User: The target is the bacterial crAss001_48 related protein: MFAGRLHIGHLLPHQQRIVGEKVQLDDKVDKLSRFLGGEFFRSLESGEQERLTAQLGAMREYQQILAERIAAF
The starting antibody Fv is: VH: QVQLVESGGGLVKPGGSLRLSCVSSGFRFRYFDLSWVRQAPGGGLEWVANIENVGNKVYYVDSVKGRFTSSRDNTKNSLFLQLNSLRAEDTGIYYCTRMQLYIVNWGQGTLVTVSS VL: DVVLTQSPLSLPVILGQPASISCRSSQSLVDSNGDTWLNWFQQRPGQSPRRLIYKVSDRDSGVPERFSGSGSGTDFTLEISRVEAEDVGIYYCMQSLQQPRTFGQGTKVEIK

Co-folded model of the target and the binder:
């Protein structure tokens, strides 16, 4: 809200860091998603497959929280 | 050990509604995508809905769009399917499933019968 | 939607003999990485389905070696090299490349 009040060019330093973190996290989520679809992931034991898949889920939750924070600028 | 336990099936007239529930244990529910798969009396299997671990992305098969709504409560390890405007062709066993990449788990299913 | 067509739909078998089930897809099941997302499921009487084969030919954990999968692109086969009594049930192919994921009609395997 107040998107017209807080312009991107006037983001506070901590707000700029949050945006940067979101961009980096998006990239990491994309890379992990591609990795989970690949042959090396298939060769891992099932416990590690479960942990890496859960890791993606946790990263998606972090993405959503960061997006909510950014939307509240 | 992974468990998925469905409930809420029953006999209902066409046009009626039911709410199915699935309670899970044995894995970190909040981090995984979940799905509903149904099996018709003749044996056919149909993927009904897929809900991502972040519950704002739900995919539905065309035959149920606008009638069925899936949701999840990650604090209760629970998956839901709201069945509205039920038709005879919706009759079947509804399974709660975790089918994500190479991970596959099925519940025992709950029977929905839609009959006049 | 991707349509999977199984053949035959009913398969009477003889114990100790081989059996074969075909699955044909209306679209290629190959992704951009070259992986093929075709799976085989078995449902024994009174049980939930279980996965036997993923990515065309990879056996799931605990699946006997007598089950093998093959095929490419749009045409796939599940083979049972020596049928046992416990193999009775319904077999489904399933594609997991495109949403919605879809199943074949099922093949009922029963002992002659």
């Amino acid at each position: 809200m107040f998107a017209g009040r807080l312009h991107i060019g006037h983001l506070l330093p901590h707000q700029q860091r949050i945006v940067g973190e979101k961009v980096q996290l998006d990239d990491k989520v994309d890379k992990l998603s591609r990795f989970l679809g690949g042959e090396f992931f298939r060769s891992l034991e099932s416990g590690e497959q479960e942990r890496l898949t859960a890791q993606l889920g946790a990263m998606r939750e972090y993405q959503q929280i960061l997006a909510e924070r950014i939307a509240a600028f | 050990q992974v468990q998925l336990v469905e409930s809420g099936g029953g006999l209902v007239k066409p046009g009626g509604s039911l709410r199915l529930s699935c309670v899970s244990s044995g894995f970190r529910f909040r981090y995984f995508d979940l799905s509903w798969v149904r099996q018709a009396p003749g044996g056919g299997l149909e993927w009904v809905a897929n809900i991502e671990n972040v519950g704002n992305k739900v995919y539905y098969v065309d035959s149920v769009k606008g009638r069925f709504t899936s949701s999840r409560d990650n604090t209760k390890n629970s998956l839901f399917l709201q069945l509205n405007s039920l038709r005879a062709e919706d009759t079947g066993i509804y399974y709660c499933t975790r089918m994500q990449l190479y991970i596959v788990n099925w519940g025992q299913g709950t029977l929905v019968t839609v009959s006049s | 939607d991707v349509v999977l067509t199984q053949s035959p739909l009913s398969l009477p078998v003889i114990l100790g003999q081989p059996a074969s089930i075909s699955c044909r897809s209306s679209q290629s099941l190959v992704d951009s990485n070259g992986d093929t997302w075709l799976n085989w499921f078995q449902q024994r009487p009174g049980q939930s389905p279980r996965r036997l084969i993923y990515k065309v030919s990879d056996r799931d954990s605990g699946v006997p070696e007598r089950f093998s999968g093959s095929g490419s692109g749009t045409d796939f086969t599940l083979e049972i090299s020596r049928v046992e009594a416990e193999d009775v049930g319904i077999y489904y192919c399933m594609q997991s490349l495109q949403q919605p994921r879809t199943f074949g009609q099922g093949t009922k395997v029963e002992i002659k």

Reply: All structures and binding effects here are inferred by computation, and none is measured.

User: With each chain numbered sequentially, what does heavy-chain E52G/V54I with light-chain N33D/D58Y do?

Reply: It is predicted to be neutral, so the start remains the best design so far. In CDR-H2, Gly52 gives up a marginal contact with target Arg60, while Ile54 still packs against Arg60 and Glu61 but misses Gln64. Light-chain Tyr58 trades a salt bridge to target Arg42 for a hydrogen bond to Glu39, and position 33 stays unengaged.

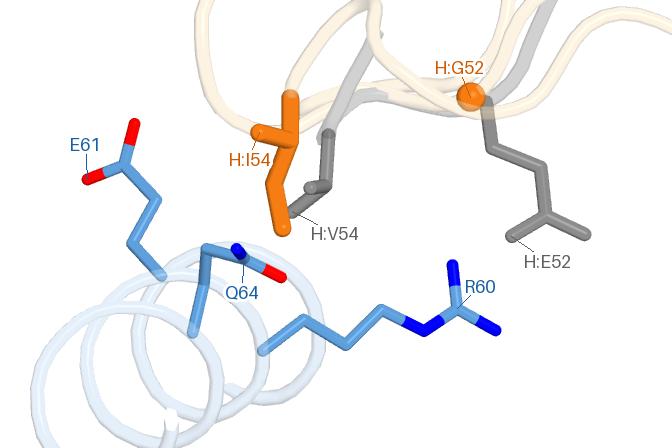
Heavy-chain V54I/E52G by target Arg60, Glu61 and Gln64, with old side chains gray, new ones orange and the target blue. Here and below, any dashes link polar atoms that lie close in one sampled model; the description keeps to bonds found in a majority of the models.

User: What about heavy-chain Y31N/Q100F?

Reply: Predicted affinity is far lower, and no reliable pose emerges. Tyr31 in CDR-H1 normally covers target Ala54, Gly57, Ala58 and Glu61, a helical patch whose small residues leave room for a ring. Asparagine probably covers it poorly, though Phe100 could also crowd target Thr53, where Gln100 rests.

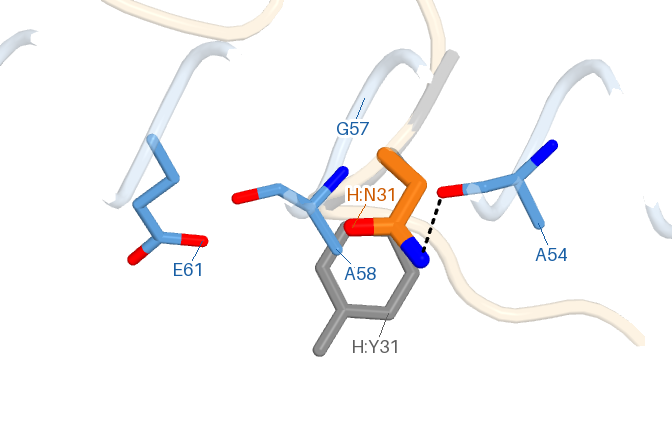
Heavy-chain Y31N with target Ala54, Gly57, Ala58 and Glu61.

User: And heavy-chain N53Q/L101G?

Reply: Predicted affinity hardly moves. Gln53 keeps asparagine's hydrogen bond to the backbone of target Gly57 but loses the one to Arg60. In CDR-H3, Gly101 drops leucine's contact with target Leu36, while light-chain Arg59 gains a backbone hydrogen bond to Arg42, perhaps compensating.

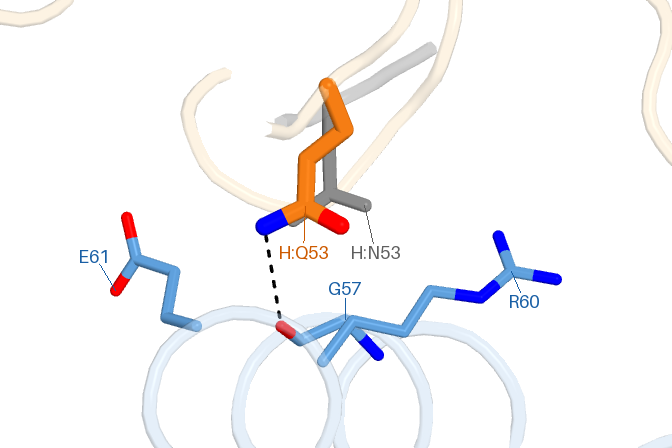
Heavy-chain N53Q near target Gly57, Arg60 and Glu61.

User: How does heavy-chain N53Q/I103L compare?

Reply: This too is predicted to be neutral. Gln53 again holds target Gly57, and Leu103 lies against Glu50 and Thr53 as isoleucine does. The salt bridge from heavy-chain Asp33 to target Arg60 disappears without evident cost.

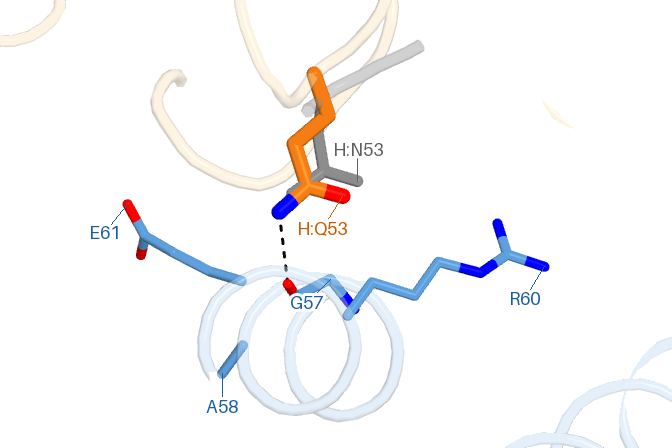
Heavy-chain N53Q beside target Gly57, Ala58, Arg60 and Glu61.

User: What happens with heavy-chain F27H/R28Q/N53S/Q100N?

Reply: The variant underperforms in silico and cannot be placed with confidence. Phe27 and Arg28 only graze the target, whereas Asn53 bonds to its Gly57 and Arg60, and Gln100 meets Thr53. Shorter side chains may fall short of those partners, but no substitution is isolated.

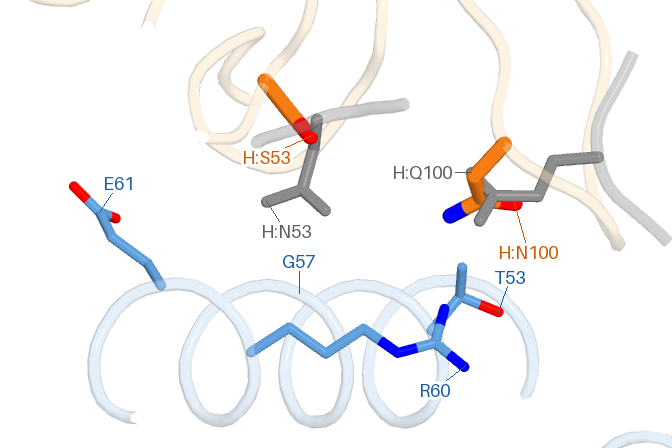
Heavy-chain N53S/Q100N with target Thr53, Gly57, Arg60 and Glu61.

User: And heavy-chain F27H/R30D/F32I with light-chain Y54H?

Reply: It is a poorer predicted binder, with an uncertain pose. Asp30 puts a negative charge where arginine pairs with target Glu61, which plausibly repels. The variant also replaces two packing rings: heavy-chain Phe32 on target Glu50, Thr53 and Ala54, and light-chain framework Tyr54 on Arg42.

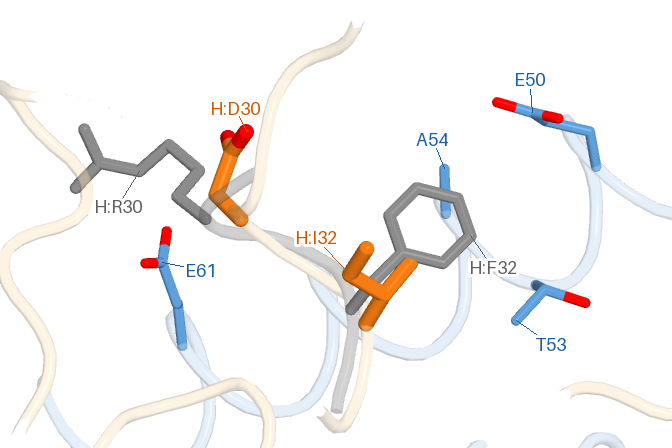
Heavy-chain F32I/R30D, overlaid on the earlier pose, with target Glu50, Thr53, Ala54 and Glu61.

User: What does light-chain D58N do alone?

Reply: It is predicted to bind about as well as the start. This CDR-L2 position loses its salt bridge and packing with target Arg42, leaving only a glancing contact, so that charge pair appears dispensable.

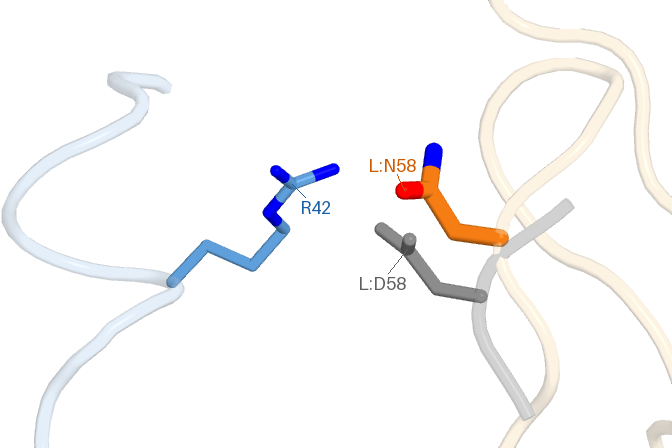
Light-chain D58N next to target Arg42.

User: How about heavy-chain G55K with light-chain N33Y?

Reply: The pair is predicted to bind better and becomes the best design so far. In CDR-L1, Tyr33 reaches target Arg34, which asparagine does not, and an aromatic ring suits arginine's flat, charged end. Lys55 has no persistent contact here, but nearby heavy-chain Glu52 gains a salt bridge to target Arg60. Either substitution could contribute.

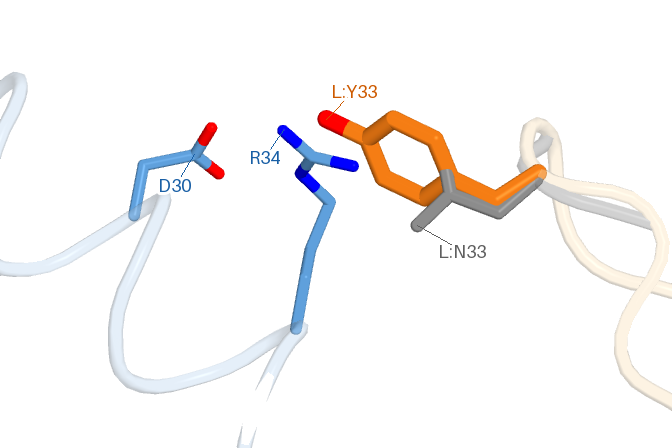
Light-chain N33Y by target Asp30 and Arg34, with the old binder overlaid on the new pose.

User: From that design, what does heavy-chain R30H/D33W do?

Reply: It is predicted to be strongly deleterious, leaving no dependable pose. Two CDR-H1 salt bridges are removed together: Arg30 to target Glu61 and Asp33 to target Arg60. Histidine is shorter than arginine and mostly uncharged, and tryptophan's bulk may add crowding.

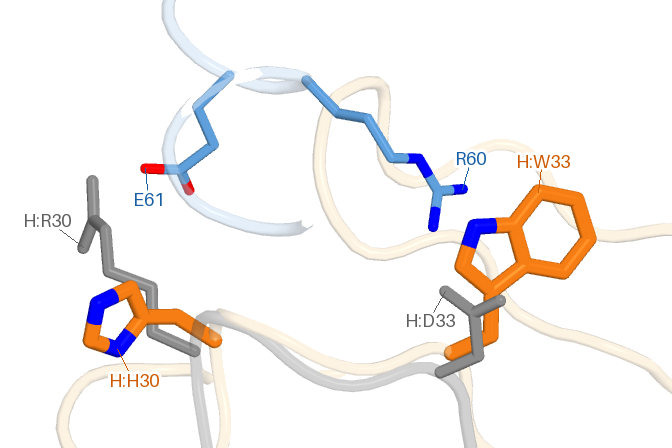
Heavy-chain D33W/R30H, overlaid on the earlier pose, with target Arg60 and Glu61.

User: And heavy-chain R30L with light-chain R59N?

Reply: Predicted affinity is again much lower, with the binding mode unresolved. Leucine cannot form a salt bridge with target Glu61. Since light-chain Arg59 only brushes target Arg42, losing Arg30 is the likelier cause.

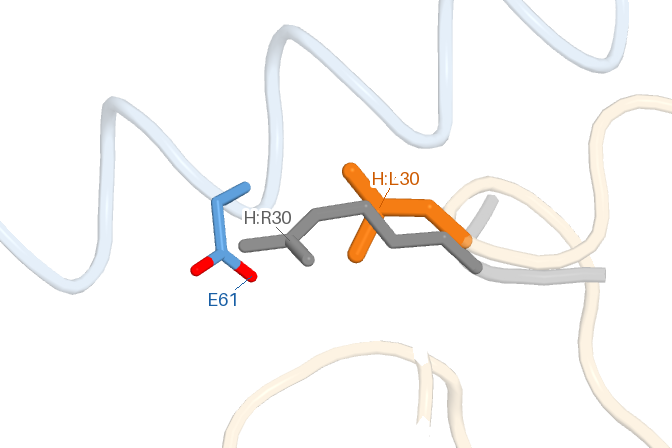
Heavy-chain R30L near target Glu61.

User: What about heavy-chain F27L with light-chain Y33F?

Reply: This variant is predicted to bind far worse and finds no convincing placement. Phe33 retains the ring that packs on target Arg34 but lacks the hydroxyl, which may matter near Asp30. Phe27 scarcely reaches target Glu50, yet might support the shape of CDR-H1. The contacts alone do not explain so large a drop.

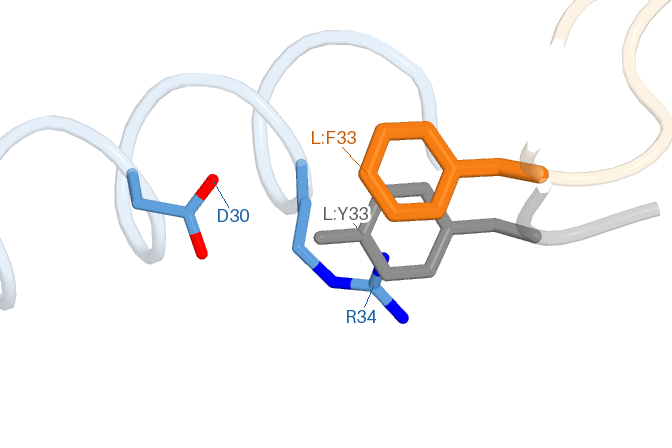
Light-chain Y33F with target Asp30 and Arg34.

User: Does heavy-chain L101M change anything?

Reply: It is predicted to be neutral. Methionine packs against target Leu36 just as leucine does, one flexible hydrophobic side chain standing in for another of similar size.

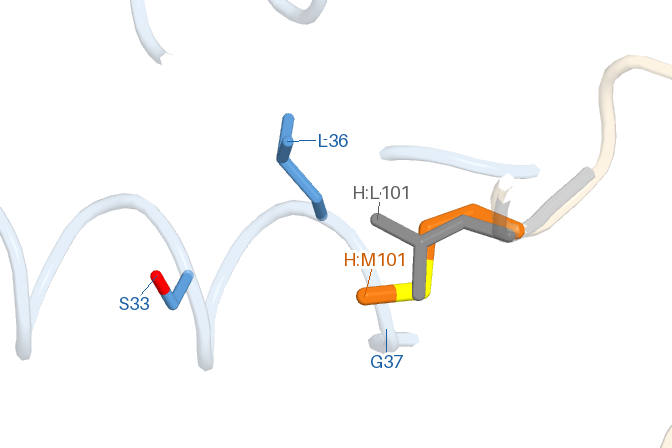
Heavy-chain L101M by target Ser33, Leu36 and Gly37.

User: And light-chain D58S?

Reply: Predicted affinity is essentially unchanged. Serine removes a negative charge near target Glu39 but also gives up packing on Arg42. Light-chain Tyr54 picks up contacts with that arginine, and heavy-chain Tyr102 bonds to the backbone of target Gly37, with no net benefit.

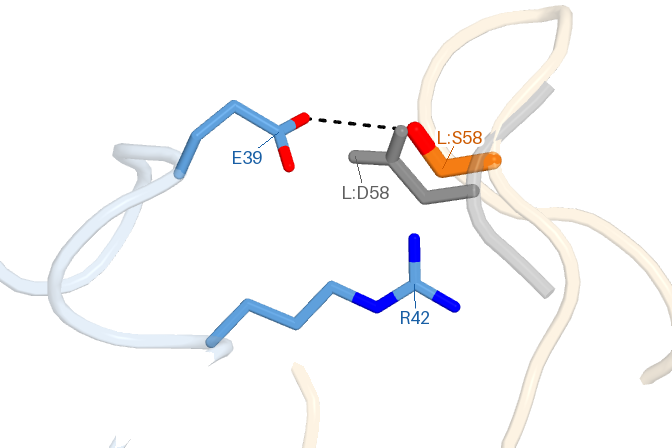
Light-chain D58S between target Glu39 and Arg42.

User: What does heavy-chain I103Q do?

Reply: It outperforms in silico and is carried forward as the best design so far. Isoleucine packs against target Glu50 and Thr53, whereas glutamine makes no lasting contact. Instead, heavy-chain Phe32 gains target Glu50, Tyr102 gains Gln49, and Leu101 shifts from Leu36 to Gly37. The benefit may be indirect, with CDR-H3 settling differently once a hydrophobic group leaves these polar residues.

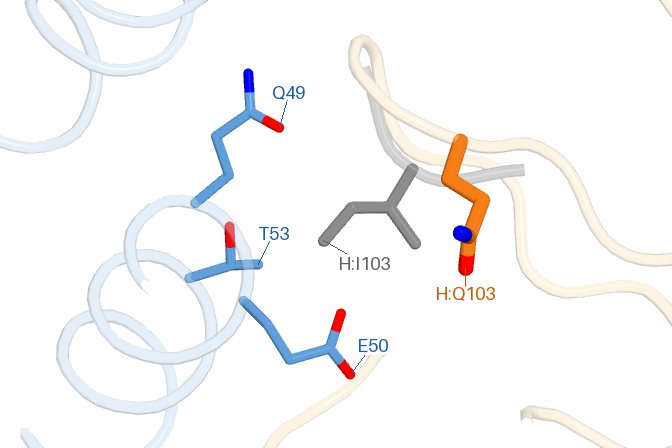
Heavy-chain I103Q with target Gln49, Glu50 and Thr53.

User: How does heavy-chain V54L/K55G fare?

Reply: It is a much poorer predicted binder. Leu54 packs on target Glu61 and Gln64, losing valine's contact with Arg60. Gly55 loses the backbone hydrogen bond that Lys55 now makes to target Gln64, and heavy-chain Asn53 no longer packs on Gly57. The tip of CDR-H2 seems to sit less well, through either substitution or both.

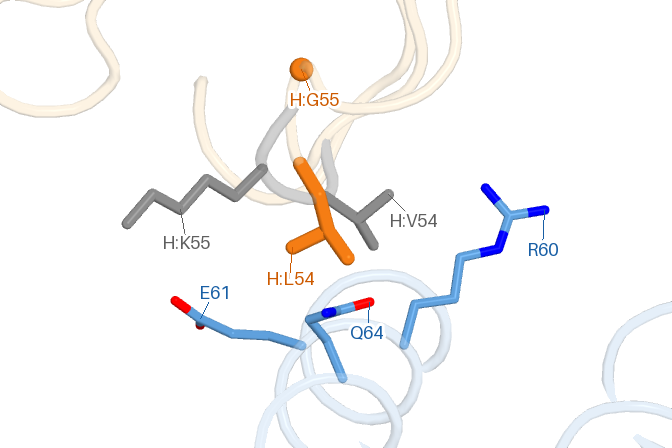
Heavy-chain V54L/K55G near target Arg60, Glu61 and Gln64.

User: And heavy-chain E52L/M99Q/L101G with light-chain D58N?

Reply: This combination is predicted to be beneficial and becomes the best design so far. Leu52 gives up the salt bridge to target Arg60, and Gln99, like methionine, stays off the target. Gly101 sheds side-chain packing but keeps its backbone hydrogen bond to target Arg42, while Asn58 removes the like charge near Glu39. Heavy-chain Gln100 regains target Thr53, and Tyr102 leaves Phe41, gains Ser46 and now bonds to Glu50 through backbone. A reseated CDR-H3 may explain the gain, but no single substitution can be credited.

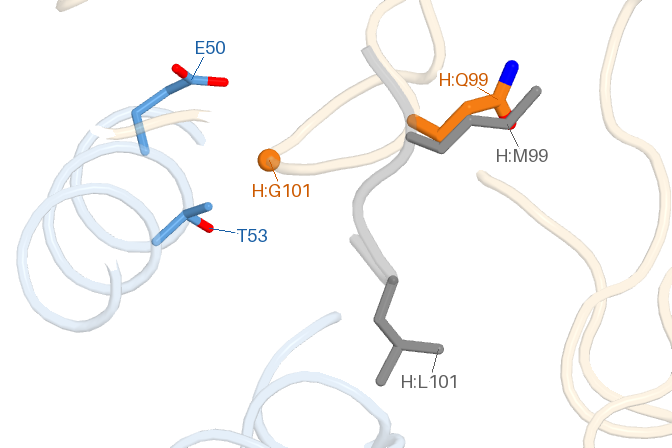
Heavy-chain L101G/M99Q by target Glu50 and Thr53, with the old binder overlaid on the new pose.

User: What about heavy-chain R30Y/D33Y/N53Y with light-chain Y33H?

Reply: It underperforms badly in silico, and its pose is indeterminate. Three bulky tyrosines replace the heavy-chain residues that bond to target Glu61, Arg60 and Gly57. Light-chain histidine may also be too short to copy Tyr33, which now hydrogen bonds to target Asp30 while packing on Arg34.

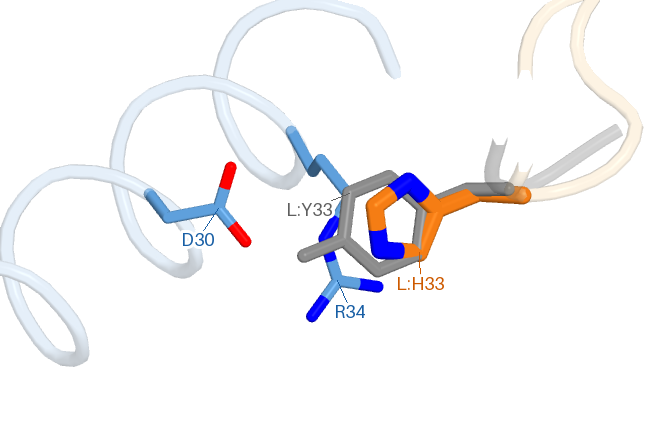
Light-chain Y33H, overlaid on the earlier pose, with target Asp30 and Arg34.

User: Which design is best overall?

Reply: The one carrying heavy-chain E52L/G55K/M99Q/L101G/I103Q and light-chain N33Y/D58N. Its predicted affinity is far higher than the start's, and its interface is modelled confidently.

Its sequence is: VH: QVQLVESGGGLVKPGGSLRLSCVSSGFRFRYFDLSWVRQAPGGGLEWVANILNVKNKVYYVDSVKGRFTSSRDNTKNSLFLQLNSLRAEDTGIYYCTRQQGYQVNWGQGTLVTVSS VL: DVVLTQSPLSLPVILGQPASISCRSSQSLVDSYGDTWLNWFQQRPGQSPRRLIYKVSNRDSGVPERFSGSGSGTDFTLEISRVEAEDVGIYYCMQSLQQPRTFGQGTKVEIK

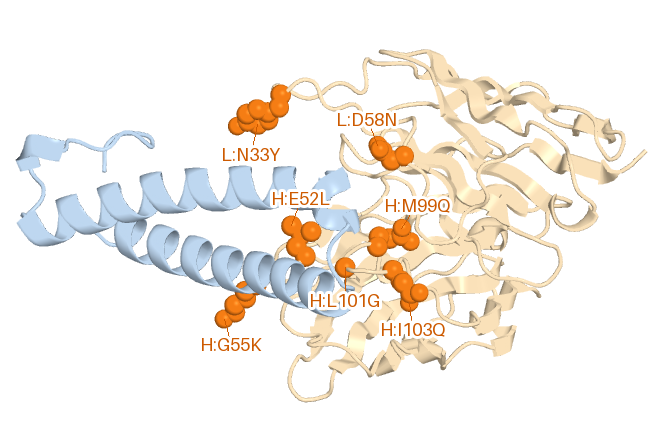
The final complex, with the target pale blue, the binder pale orange and side chains that differ from the start as orange spheres.

User: What does this target want from a binder?

Reply: The predictions favor complementary charges along the target's helical face: heavy-chain Arg30 for Glu61, Asp33 for Arg60 and Arg98 for Glu50, although Arg98 is never varied. Between those charges, the rings of heavy-chain Tyr31 and Phe32 cover the small residues from target Thr53 to Ala58. An amide at heavy-chain 53 bonds to the backbone of target Gly57, Val54 packs on Arg60, Lys55 makes a backbone bond to Gln64, and Gln100 rests on Thr53.

Further along, heavy-chain Gly101 and Tyr102 make backbone hydrogen bonds to target Arg42, with the tyrosine also lying against Ser46, Gln49 and Glu50. Light-chain Tyr54 packs on Arg42, and Tyr33 offers both a ring for target Arg34 and a hydroxyl for Asp30. Polar glutamine is favored over isoleucine at heavy-chain 103, the only gain traced to one substitution. Heavy-chain 52 and 101 and light-chain 58 tolerate varied side chains.

The predictions argue against replacing heavy-chain Arg30, Phe27 or Gln100, putting aromatics at heavy-chain 33 or 53, or exchanging light-chain Tyr33 for another ring. Each of those warnings comes from combined substitutions, so the cost of any one remains uncertain.